Antibody variants against a RelE/ParE family toxin

A lysine projects from a helix of the target, a type II toxin-antitoxin RelE/ParE family toxin from Dyadobacter, into a cluster of acidic side chains on an antibody Fv. All structures and outcomes here come from a predictive model, and none has been checked by experiment.

Target sequence: MARINWSEEARQDLDTIFLRLNSESLSYSKKWINDVFSKIELLEKFPNMGRTVPETRLTSIREILVGKYRVIYNVAKNNVIEIMAIRHSLRPLSEF

Starting design: VH: QVQLVQSGAEVKKPGASVKVSCKASGYLAGFSIYEWVRQAPRQGLEWMGEINMYLGRIRLNQKFKDRVTMTRDTSTSTVYMELSSLRSEDTAVYYCARGEGHRSMLYWGQGTLVTVSS VL: DIVMTQTPLSLSVTPGQPASISCRSSQSLLDSIGDTELYWYLHKPGQPPQLLIYEASNRESGVPDRFSGSGSGTDFTLKISRVEAEDVGVYYCMQDLLDPITFGGGTKVEIK

Backbone model:
């Protein structure tokens, strides 16, 4: 199984988003962050389960969706997954 | 498989402090949010606050904010609640709990009786 | 603070008969995502609280199907279709929508 490594930037993104969601619903913020970690755990078994990130044109850089947020990660060498950033969806799926 | 094991009962005098531990194990123990809830004799359940094991963020019930400190040790997946300036009305059973997915406070520790008497 | 009001304060029930517990919140428990943040717990003597119902109507795994939750907005009900001796304890509703998390005052259920 792959090893998960969180960048400092991704950890900061996680913290910022968690606090923002707290102001809307305590329970939703907890559900969201639990879903982030449960899906990251799935990446240990299925590193390529996320889709490629079009902006980068790199097949190793992928994303999974959790709520309205993209968790951007890199499938690195030596069986390592690097969680790089968490960003709000930049392209509304509803337009397509 | 998810388990929360709390420290043992305490007897304290008014004005002292007590620190209750809650050791978590199992699925996502290092990444969960832990709640502290107490129940005084013949009283209902009362939420005291919460701590995020991974991020270290703390949210406290304003009733307790000047007397409660919450900390964690990520290496042992243990959370702590310390209540200072104890009064007789702080006599209660103190619980830690955590949720999972859509379930709030699904897993509970066994409870820690804190008795404050002069 | 969201105030959670439970009625009745106690119930004495003949085994096999139904029981119904009401919980009213001081404001809607519907969150922005469409989930209702209302939970039911049973606190038996000598044990920690046990989750029975999450998000108003979903029965937790291992909870007998004689327990059901219903309601929306501000009015919620827990029903036990046939009360058994093991159901004795204090029932609490709880909201996890807004800070602080608050519980109802409890409903004691006894067998007569």
């Amino acid at each position: 199984m792959a090893r998960i490594n969180w960048s400092e930037e991704a950890r900061q993104d996680l913290d910022t988003i968690f606090l923002r969601l707290n102001s809307e619903s305590l329970s939703y913020s907890k559900k969201w962050i639990n879903d982030v970690f449960s899906k990251i755990e799935l990446l240990e078994k299925f590193p390529n389960m996320g889709r490629t990130v079009p902006e980068t044109r790199l097949t190793s850089i992928r994303e999974i969706l959790v709520g309205k947020y993209r968790v951007i990660y890199n499938v690195a060498k030596n069986n390592v997954i690097e969680i790089m950033a968490i960003r709000h969806s930049l392209r509304p799926l509803s337009e397509f | 498989q998810v388990q929360l094991v709390q420290s043992g009962a305490e007897v304290k005098k008014p004005g002292a402090s007590v620190k209750v531990s809650c050791k978590a194990s199992g699925y996502l123990a290092g990444f969960s949010i832990y709640e502290w809830v107490r129940q005084a004799p013949r009283q209902g359940l009362e939420w005291m606050g919460e701590i995020n094991m991974y991020l270290g963020r703390i949210r406290l019930n304003q009733k307790f904010k000047d007397r409660v400190t919450m900390t964690r040790d990520t290496s042992t997946s243990t959370v702590y609640m310390e209540l200072s300036s104890l009064r007789s009305e702080d006599t209660a059973v103190y619980y830690c709990a955590r949720g999972e997915g859509h379930r709030s406070m699904l897993y509970w520790g066994q409870g820690t009786l804190v008795t404050v008497s002069s | 603070d969201i105030v959670m009001t439970q009625t009745p304060l106690s119930l004495s029930v003949t085994p096999g008969q139904p029981a119904s517990i009401s919980c009213r919140s001081s404001q809607s428990l519907l969150d922005s995502i469409g989930d209702t943040e209302l939970y039911w717990y049973l606190h038996k003597p000598g044990q920690p609280p046990q989750l029975l119902i999450y998000e108003a109507s979903n029965r937790e795994s291992g909870v007998p199907d004689r327990f059901s939750g219903s309601g929306s907005g501000t009015d919620f009900t827990l029903k036990i279709s046939r009360v058994e001796a093991e159901d004795v304890g204090v029932y609490y509703c709880m909201q996890d929508l807004l800070d602080p998390i608050t519980f109802g005052g409890g409903t004691k259920v006894e067998i007569k």

Numbering runs sequentially along each chain. Antibody residues are marked heavy or light, and all others belong to the target. That lysine, K30, forms salt bridges with heavy E35, heavy E50 and light D96. Its neighbor K31 meets other light-chain acids, while heavy CDR-H1 and CDR-H2 cover L14, F18 and F37. Each step is made on, and compared with, the working design, the best variant so far.

Step 1 is heavy I33Y + heavy R59T. The isoleucine rests against target F18 and K30, while the arginine hydrogen-bonds to N22 and touches L26. By the model, the variant is less likely to bind, and it is set aside. The tyrosine adds target I33, but the threonine holds nothing steadily and neighboring contacts fall away. Either added bulk or lost reach could be responsible.

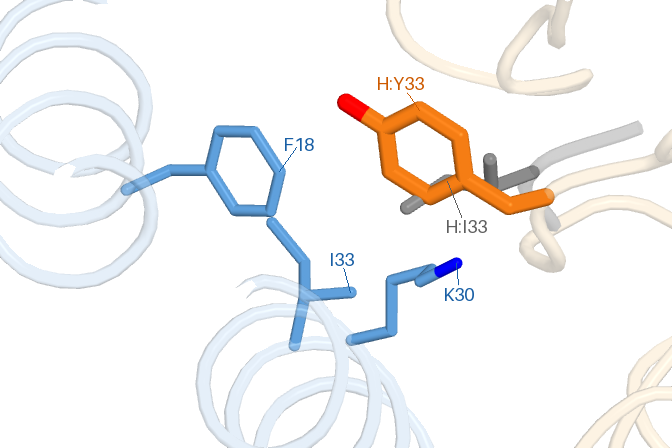
Heavy I33Y with target F18, K30 and I33, showing the old side chain in gray, the new in orange and target residues in blue. Throughout, dashed lines are the polar contacts of just the one model drawn; only those that persist from model to model count as bonds in the text.

Step 2 is heavy L55D + light D96P. The leucine covers L14, D15 and F18, and the aspartate pairs with K30 and makes a backbone hydrogen bond with S27. Predicted binding becomes far less likely, so both residues stay. The model cannot place this variant reliably. Plausibly, the new acid repels D15, while proline removes both a charge and a backbone NH.

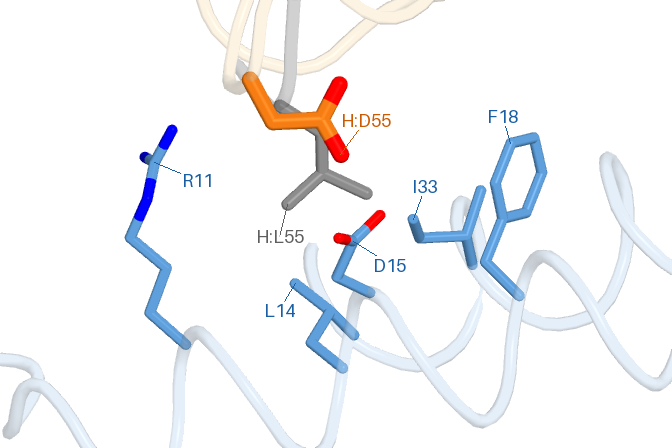
Heavy L55D, laid onto the earlier design's pose, with target R11, L14, D15, F18 and I33.

Step 3 is heavy L28G + light S32I. The leucine lies against F37 and S38, and the serine grazes E24. The model finds this pair less likely to bind, and it is dropped. The isoleucine settles against E24 and heavy Y27 gains hydrogen bonds, but glycine makes no lasting contact. Uncovering F37 may outweigh those gains.

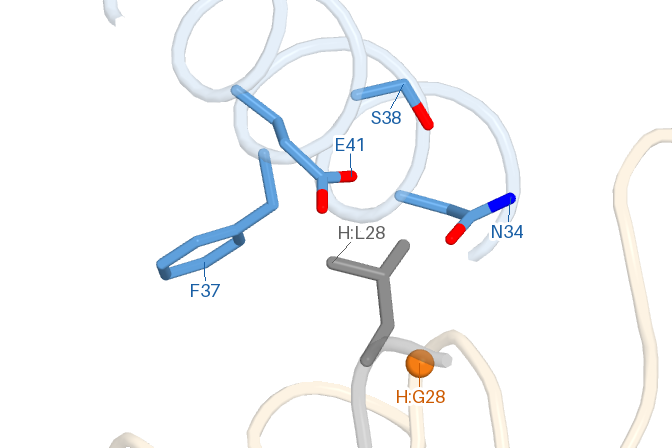
Heavy L28G with target N34, F37, S38 and E41.

Step 4 is heavy F31M + heavy N52Y. The phenylalanine contacts F37, while the asparagine just reaches target F18 and I33. Binding is less likely by the model, and neither mutation is kept. Methionine still meets F37, and tyrosine presses on target F18 and I33, but heavy L55 loses F18. The new ring may crowd its neighbor.

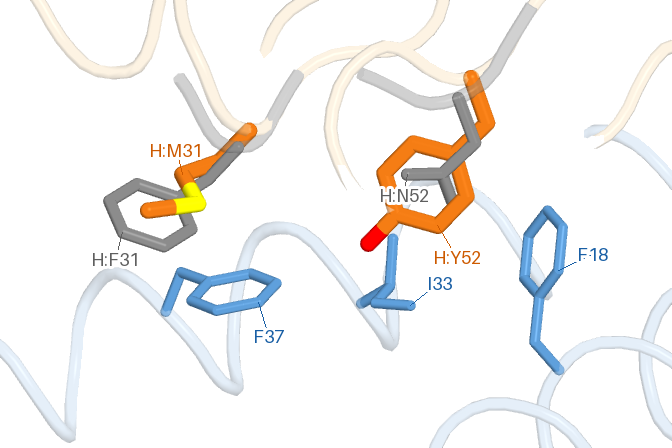
Heavy N52Y + heavy F31M with target F18, I33 and F37.

Step 5, heavy Y54F, removes the hydroxyl from a ring lying against R11, L14 and F37. The variant is more likely to bind, by the model, and becomes the working design. Phenylalanine keeps those partners, adds W6 and forms a backbone hydrogen bond to R11. This largely nonpolar pocket probably seats the ring better without a hydroxyl, which is costly to take out of water.

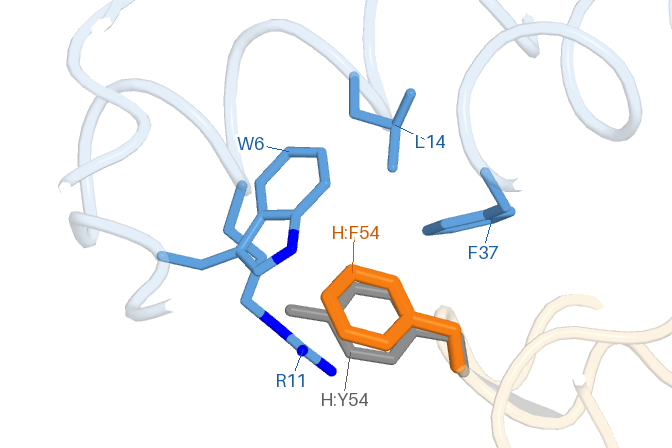
Heavy Y54F with target W6, R11, L14 and F37.

Step 6, heavy L28W, enlarges a leucine that now touches F37 and E41. The model rates it less likely to bind, so leucine remains. Tryptophan keeps F37 and trades E41 for S38. The contacts do not clearly explain the loss, although together with step 3 it suggests that a medium-sized side chain fits best.

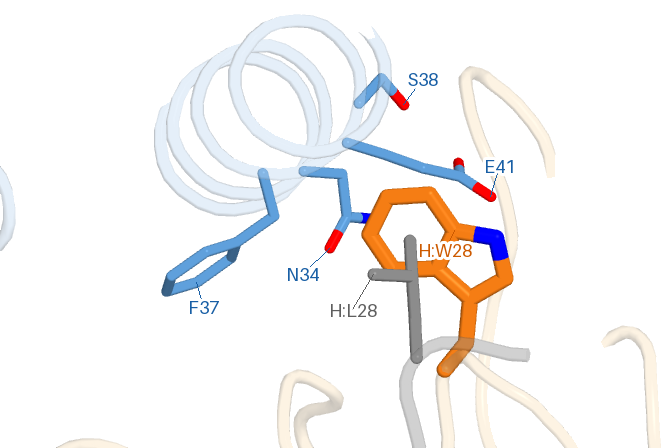
Heavy L28W with target N34, F37, S38 and E41.

Step 7 is heavy F31K + light D31Y. The phenylalanine sits on F37, and the aspartate only brushes target S25, S27 and K31. Predicted binding is more likely, and both mutations are carried forward. Lysine still lies against F37, presumably through its hydrocarbon stem. Tyrosine hydrogen-bonds to E24 and covers E24, S25 and Y28. That broader contact may help, but neither mutation is tested alone.

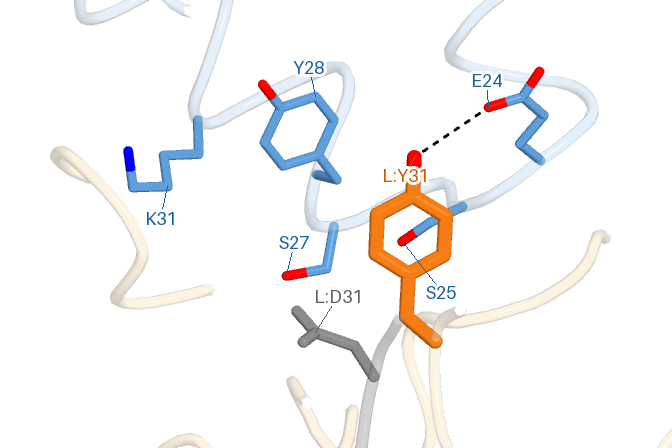
Light D31Y with target E24, S25, S27, Y28 and K31.

Step 8 is heavy G56N + light L98D + light D99S. The glycine has no stable partner, the leucine skims S23, E24 and L26, and the aspartate leans on L26. The modelled likelihood of binding is about unchanged, and the working design stands. Asparagine finds no partner either, and both new light residues merely graze L26. These positions appear peripheral enough to tolerate change.

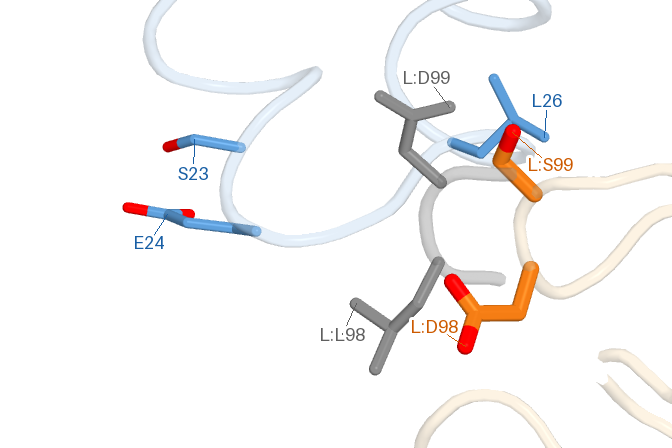
Light L98D + light D99S with target S23, E24 and L26.

Step 9 is heavy I33F + heavy G56N + heavy H102N. The isoleucine contacts F18 and K30, the glycine nothing steadily, and the histidine target K31. This combination is less likely to bind in the model and is discarded. The new residues keep the same partners, leaving the cause unclear. As in step 1, a ring at heavy 33 may fit poorly beside K30.

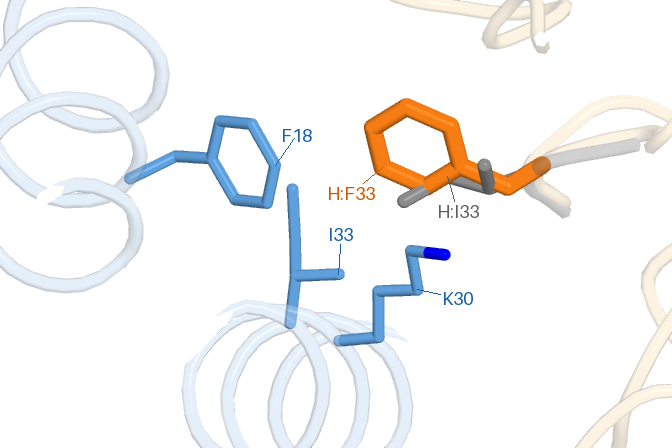
Heavy I33F with target F18, K30 and I33.

Step 10, heavy G99F, adds a ring where a CDR-H3 glycine scarcely reaches N34. By the model, binding is about as likely as before, and the mutation is not adopted. The ring lies against target K30 and K31, and heavy L55 gains nonpolar contacts, but the light chain loses contacts with S25 and S27. The gains and losses may cancel.

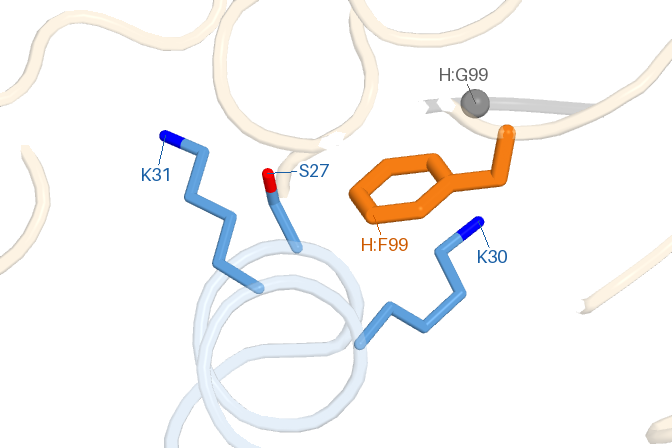
Heavy G99F with target S27, K30 and K31.

Step 11 is heavy E50D + heavy F54N. The glutamate forms a salt bridge with K30, and the phenylalanine sits among W6, R11, L14 and F37. The variant is far less likely to bind, by the model, and is rejected. No dependable arrangement of the complex emerges. A shorter acid may fall short of K30, and a small polar amide would fill the pocket poorly.

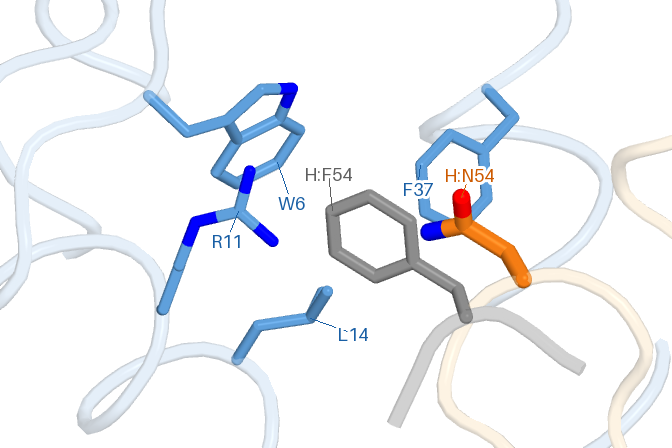
Heavy F54N with target W6, R11, L14 and F37.

Step 12, light D96Y, replaces an acid that pairs with K30 and holds S27 by packing and a backbone hydrogen bond. The model makes binding far less likely, so aspartate stays. Tyrosine retains the backbone bond, touches L26, S27 and K30, and even hydrogen-bonds to K30, but the salt bridge is gone. Neutral contacts apparently cannot stand in for charge here, though bulk may also matter.

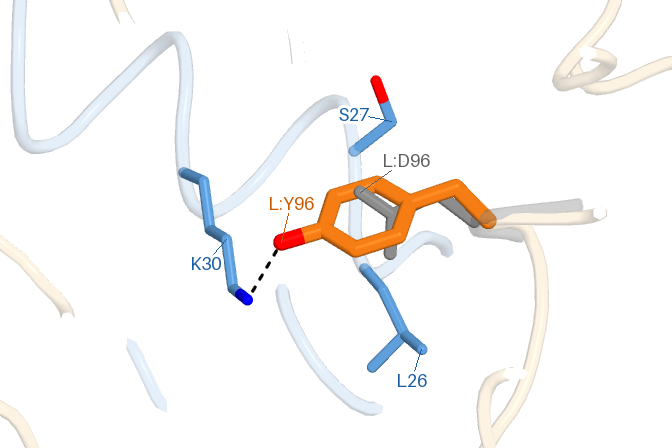
Light D96Y with target L26, S27 and K30.

Step 13 is heavy G101K, at a glycine in faint contact with target K31 and N34. Predicted binding is neither clearly more nor less likely, and glycine is retained. Lysine makes the same faint contacts, which suggests that its side chain stays mostly in solvent.

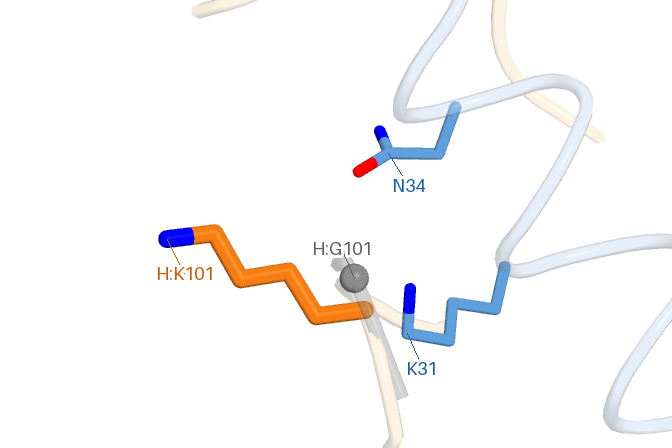
Heavy G101K with target K31 and N34.

Step 14 is heavy L28G + heavy K31Y + light Y31D. Both heavy residues touch F37, while the light tyrosine engages E24, S25 and Y28. The result is far less likely to bind, by the model, and is not kept. The new heavy tyrosine maintains contact with F37, but glycine loses it and aspartate only brushes the target. Thinning two parts of the interface together may explain the size of the drop.

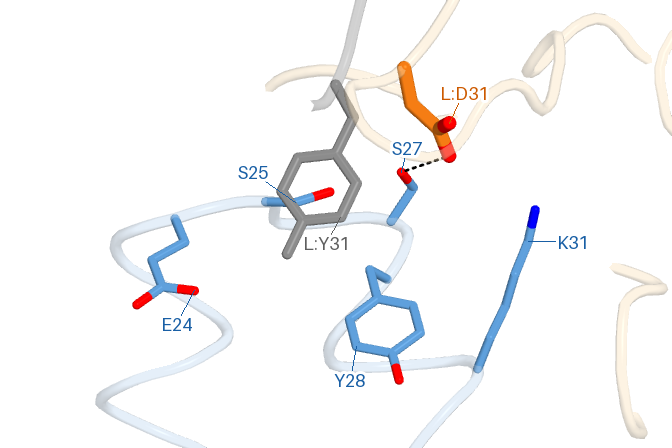
Light Y31D with target E24, S25, S27, Y28 and K31.

Step 15 is heavy G99F + light Y31D + light S32I. The glycine grazes N34, the tyrosine engages E24, S25 and Y28, and the serine has no regular partner. The model judges this variant more likely to bind, making it the working design. Phenylalanine covers target K30, K31 and N34, aspartate hydrogen-bonds to S27, and isoleucine takes over E24 and S25, although other hydrogen bonds to S27 disappear. Each mutation has appeared before without a gain, so context seems to matter. Isoleucine may supply the packing that tyrosine gives up.

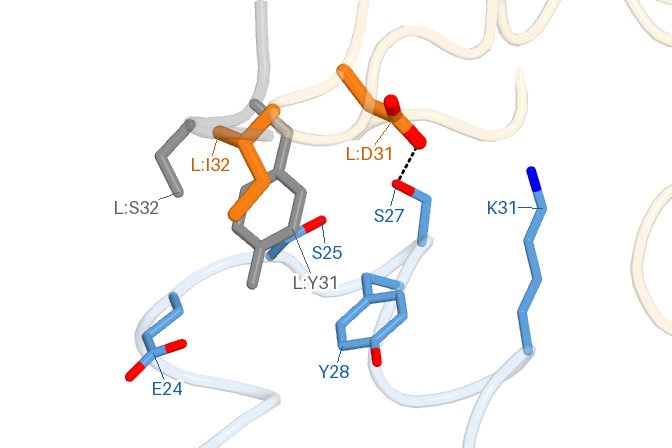
Light Y31D + light S32I with target E24, S25, S27, Y28 and K31.

Step 16 is heavy G101F + light Y39L. The glycine's backbone now hydrogen-bonds to N34, and the tyrosine lightly touches target K31. Binding becomes far less likely in the model, and the pair is dropped. Phenylalanine keeps the bond and meets target K31, leucine has no stable contact, and heavy F54 loses its bond to R11. These changes hardly explain so large a fall. The tyrosine may help support the antibody's own loops.

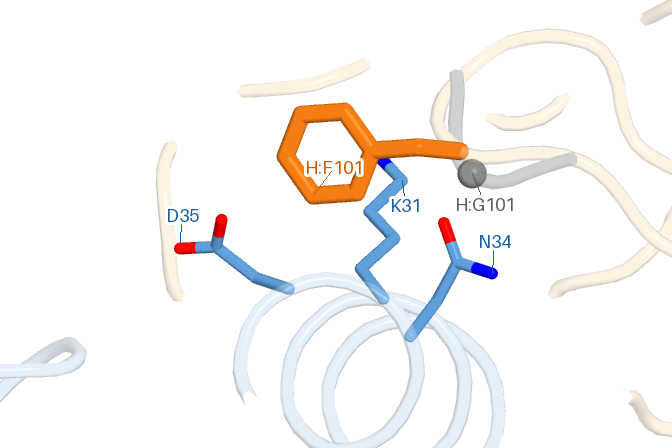
Heavy G101F with target K31, N34 and D35.

Step 17, heavy N52L, replaces an asparagine at the fringe of target F18 and I33. The model finds the variant about equally likely to bind, and asparagine stays. Leucine contacts F18 and F37, while heavy L55 lets go of target F18 and I33. Packing seems to be redistributed with little net benefit.

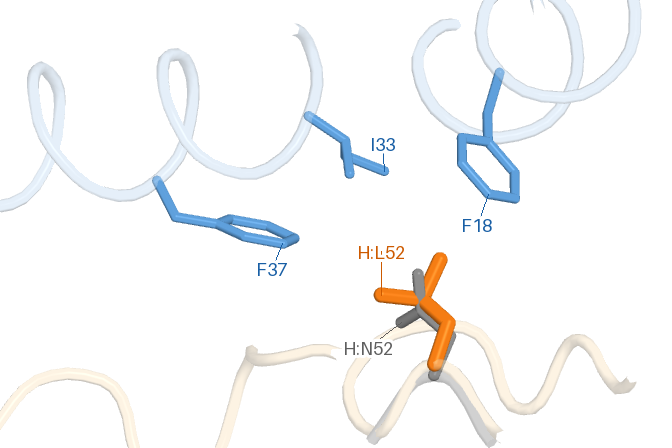
Heavy N52L with target F18, I33 and F37.

Step 18 is heavy I33W + heavy F99L + light I32W. Heavy I33 touches K30, the phenylalanine spans target K30, K31 and N34, and light I32 covers E24 and S25. By the model, the variant is less likely to bind, so the working design holds. Both tryptophans reach additional residues, but leucine retains only N34, and heavy G101 loses its hydrogen bond. Uncovering the lysines or crowding heavy 33 could account for the decline.

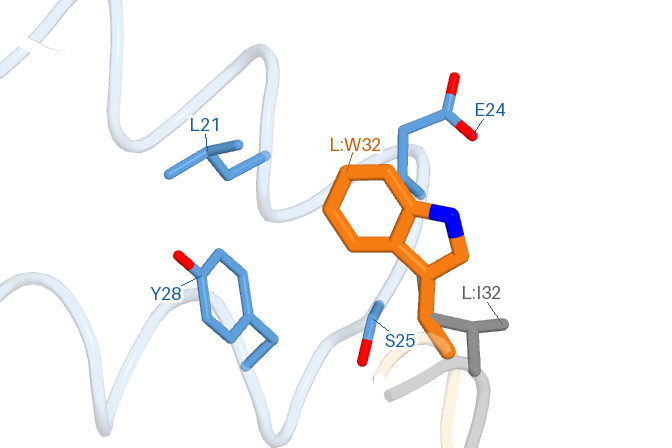
Light I32W with target L21, E24, S25 and Y28.

The best design overall is that of step 15, which the model finds far more likely to bind than the start, with a confidently predicted interface. It carries heavy F31K + heavy Y54F + heavy G99F + light S32I, with light 31 back at aspartate.

Final design: VH: QVQLVQSGAEVKKPGASVKVSCKASGYLAGKSIYEWVRQAPRQGLEWMGEINMFLGRIRLNQKFKDRVTMTRDTSTSTVYMELSSLRSEDTAVYYCARFEGHRSMLYWGQGTLVTVSS VL: DIVMTQTPLSLSVTPGQPASISCRSSQSLLDIIGDTELYWYLHKPGQPPQLLIYEASNRESGVPDRFSGSGSGTDFTLKISRVEAEDVGVYYCMQDLLDPITFGGGTKVEIK

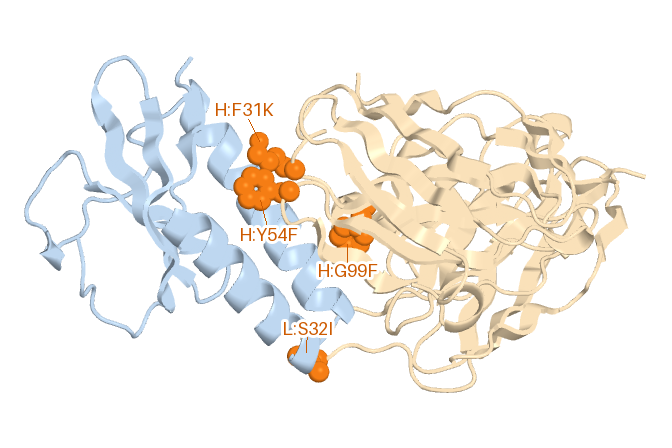
The final complex, with the target pale blue, the antibody pale orange and side chains that differ from the start as orange spheres.

Against this target, the predictions favor acids around the two lysines: heavy E35, heavy E50 and light D96 for target K30, and light D35, light E37 and light E55 for target K31. Of these, only light D96 is tested alone. They also favor nonpolar cover nearby, most clearly heavy F54 among W6, R11, L14 and F37, supported by leucines at heavy 28 and heavy 55. Heavy F99 over the lysines, light I32 against E24 and S25, and light D31 beside S27 are favored as a combination.

The predictions argue against removing or shortening the acids at K30, putting polar groups at heavy 54 or heavy 55, and using glycine or tryptophan at heavy 28. Aromatic residues at heavy 33 and leucine at light 39 also look unfavorable. Many of these warnings rest on combined mutations, but the model's broad preference is for matched charges and side chains sized to their sites over bulk that simply adds contacts.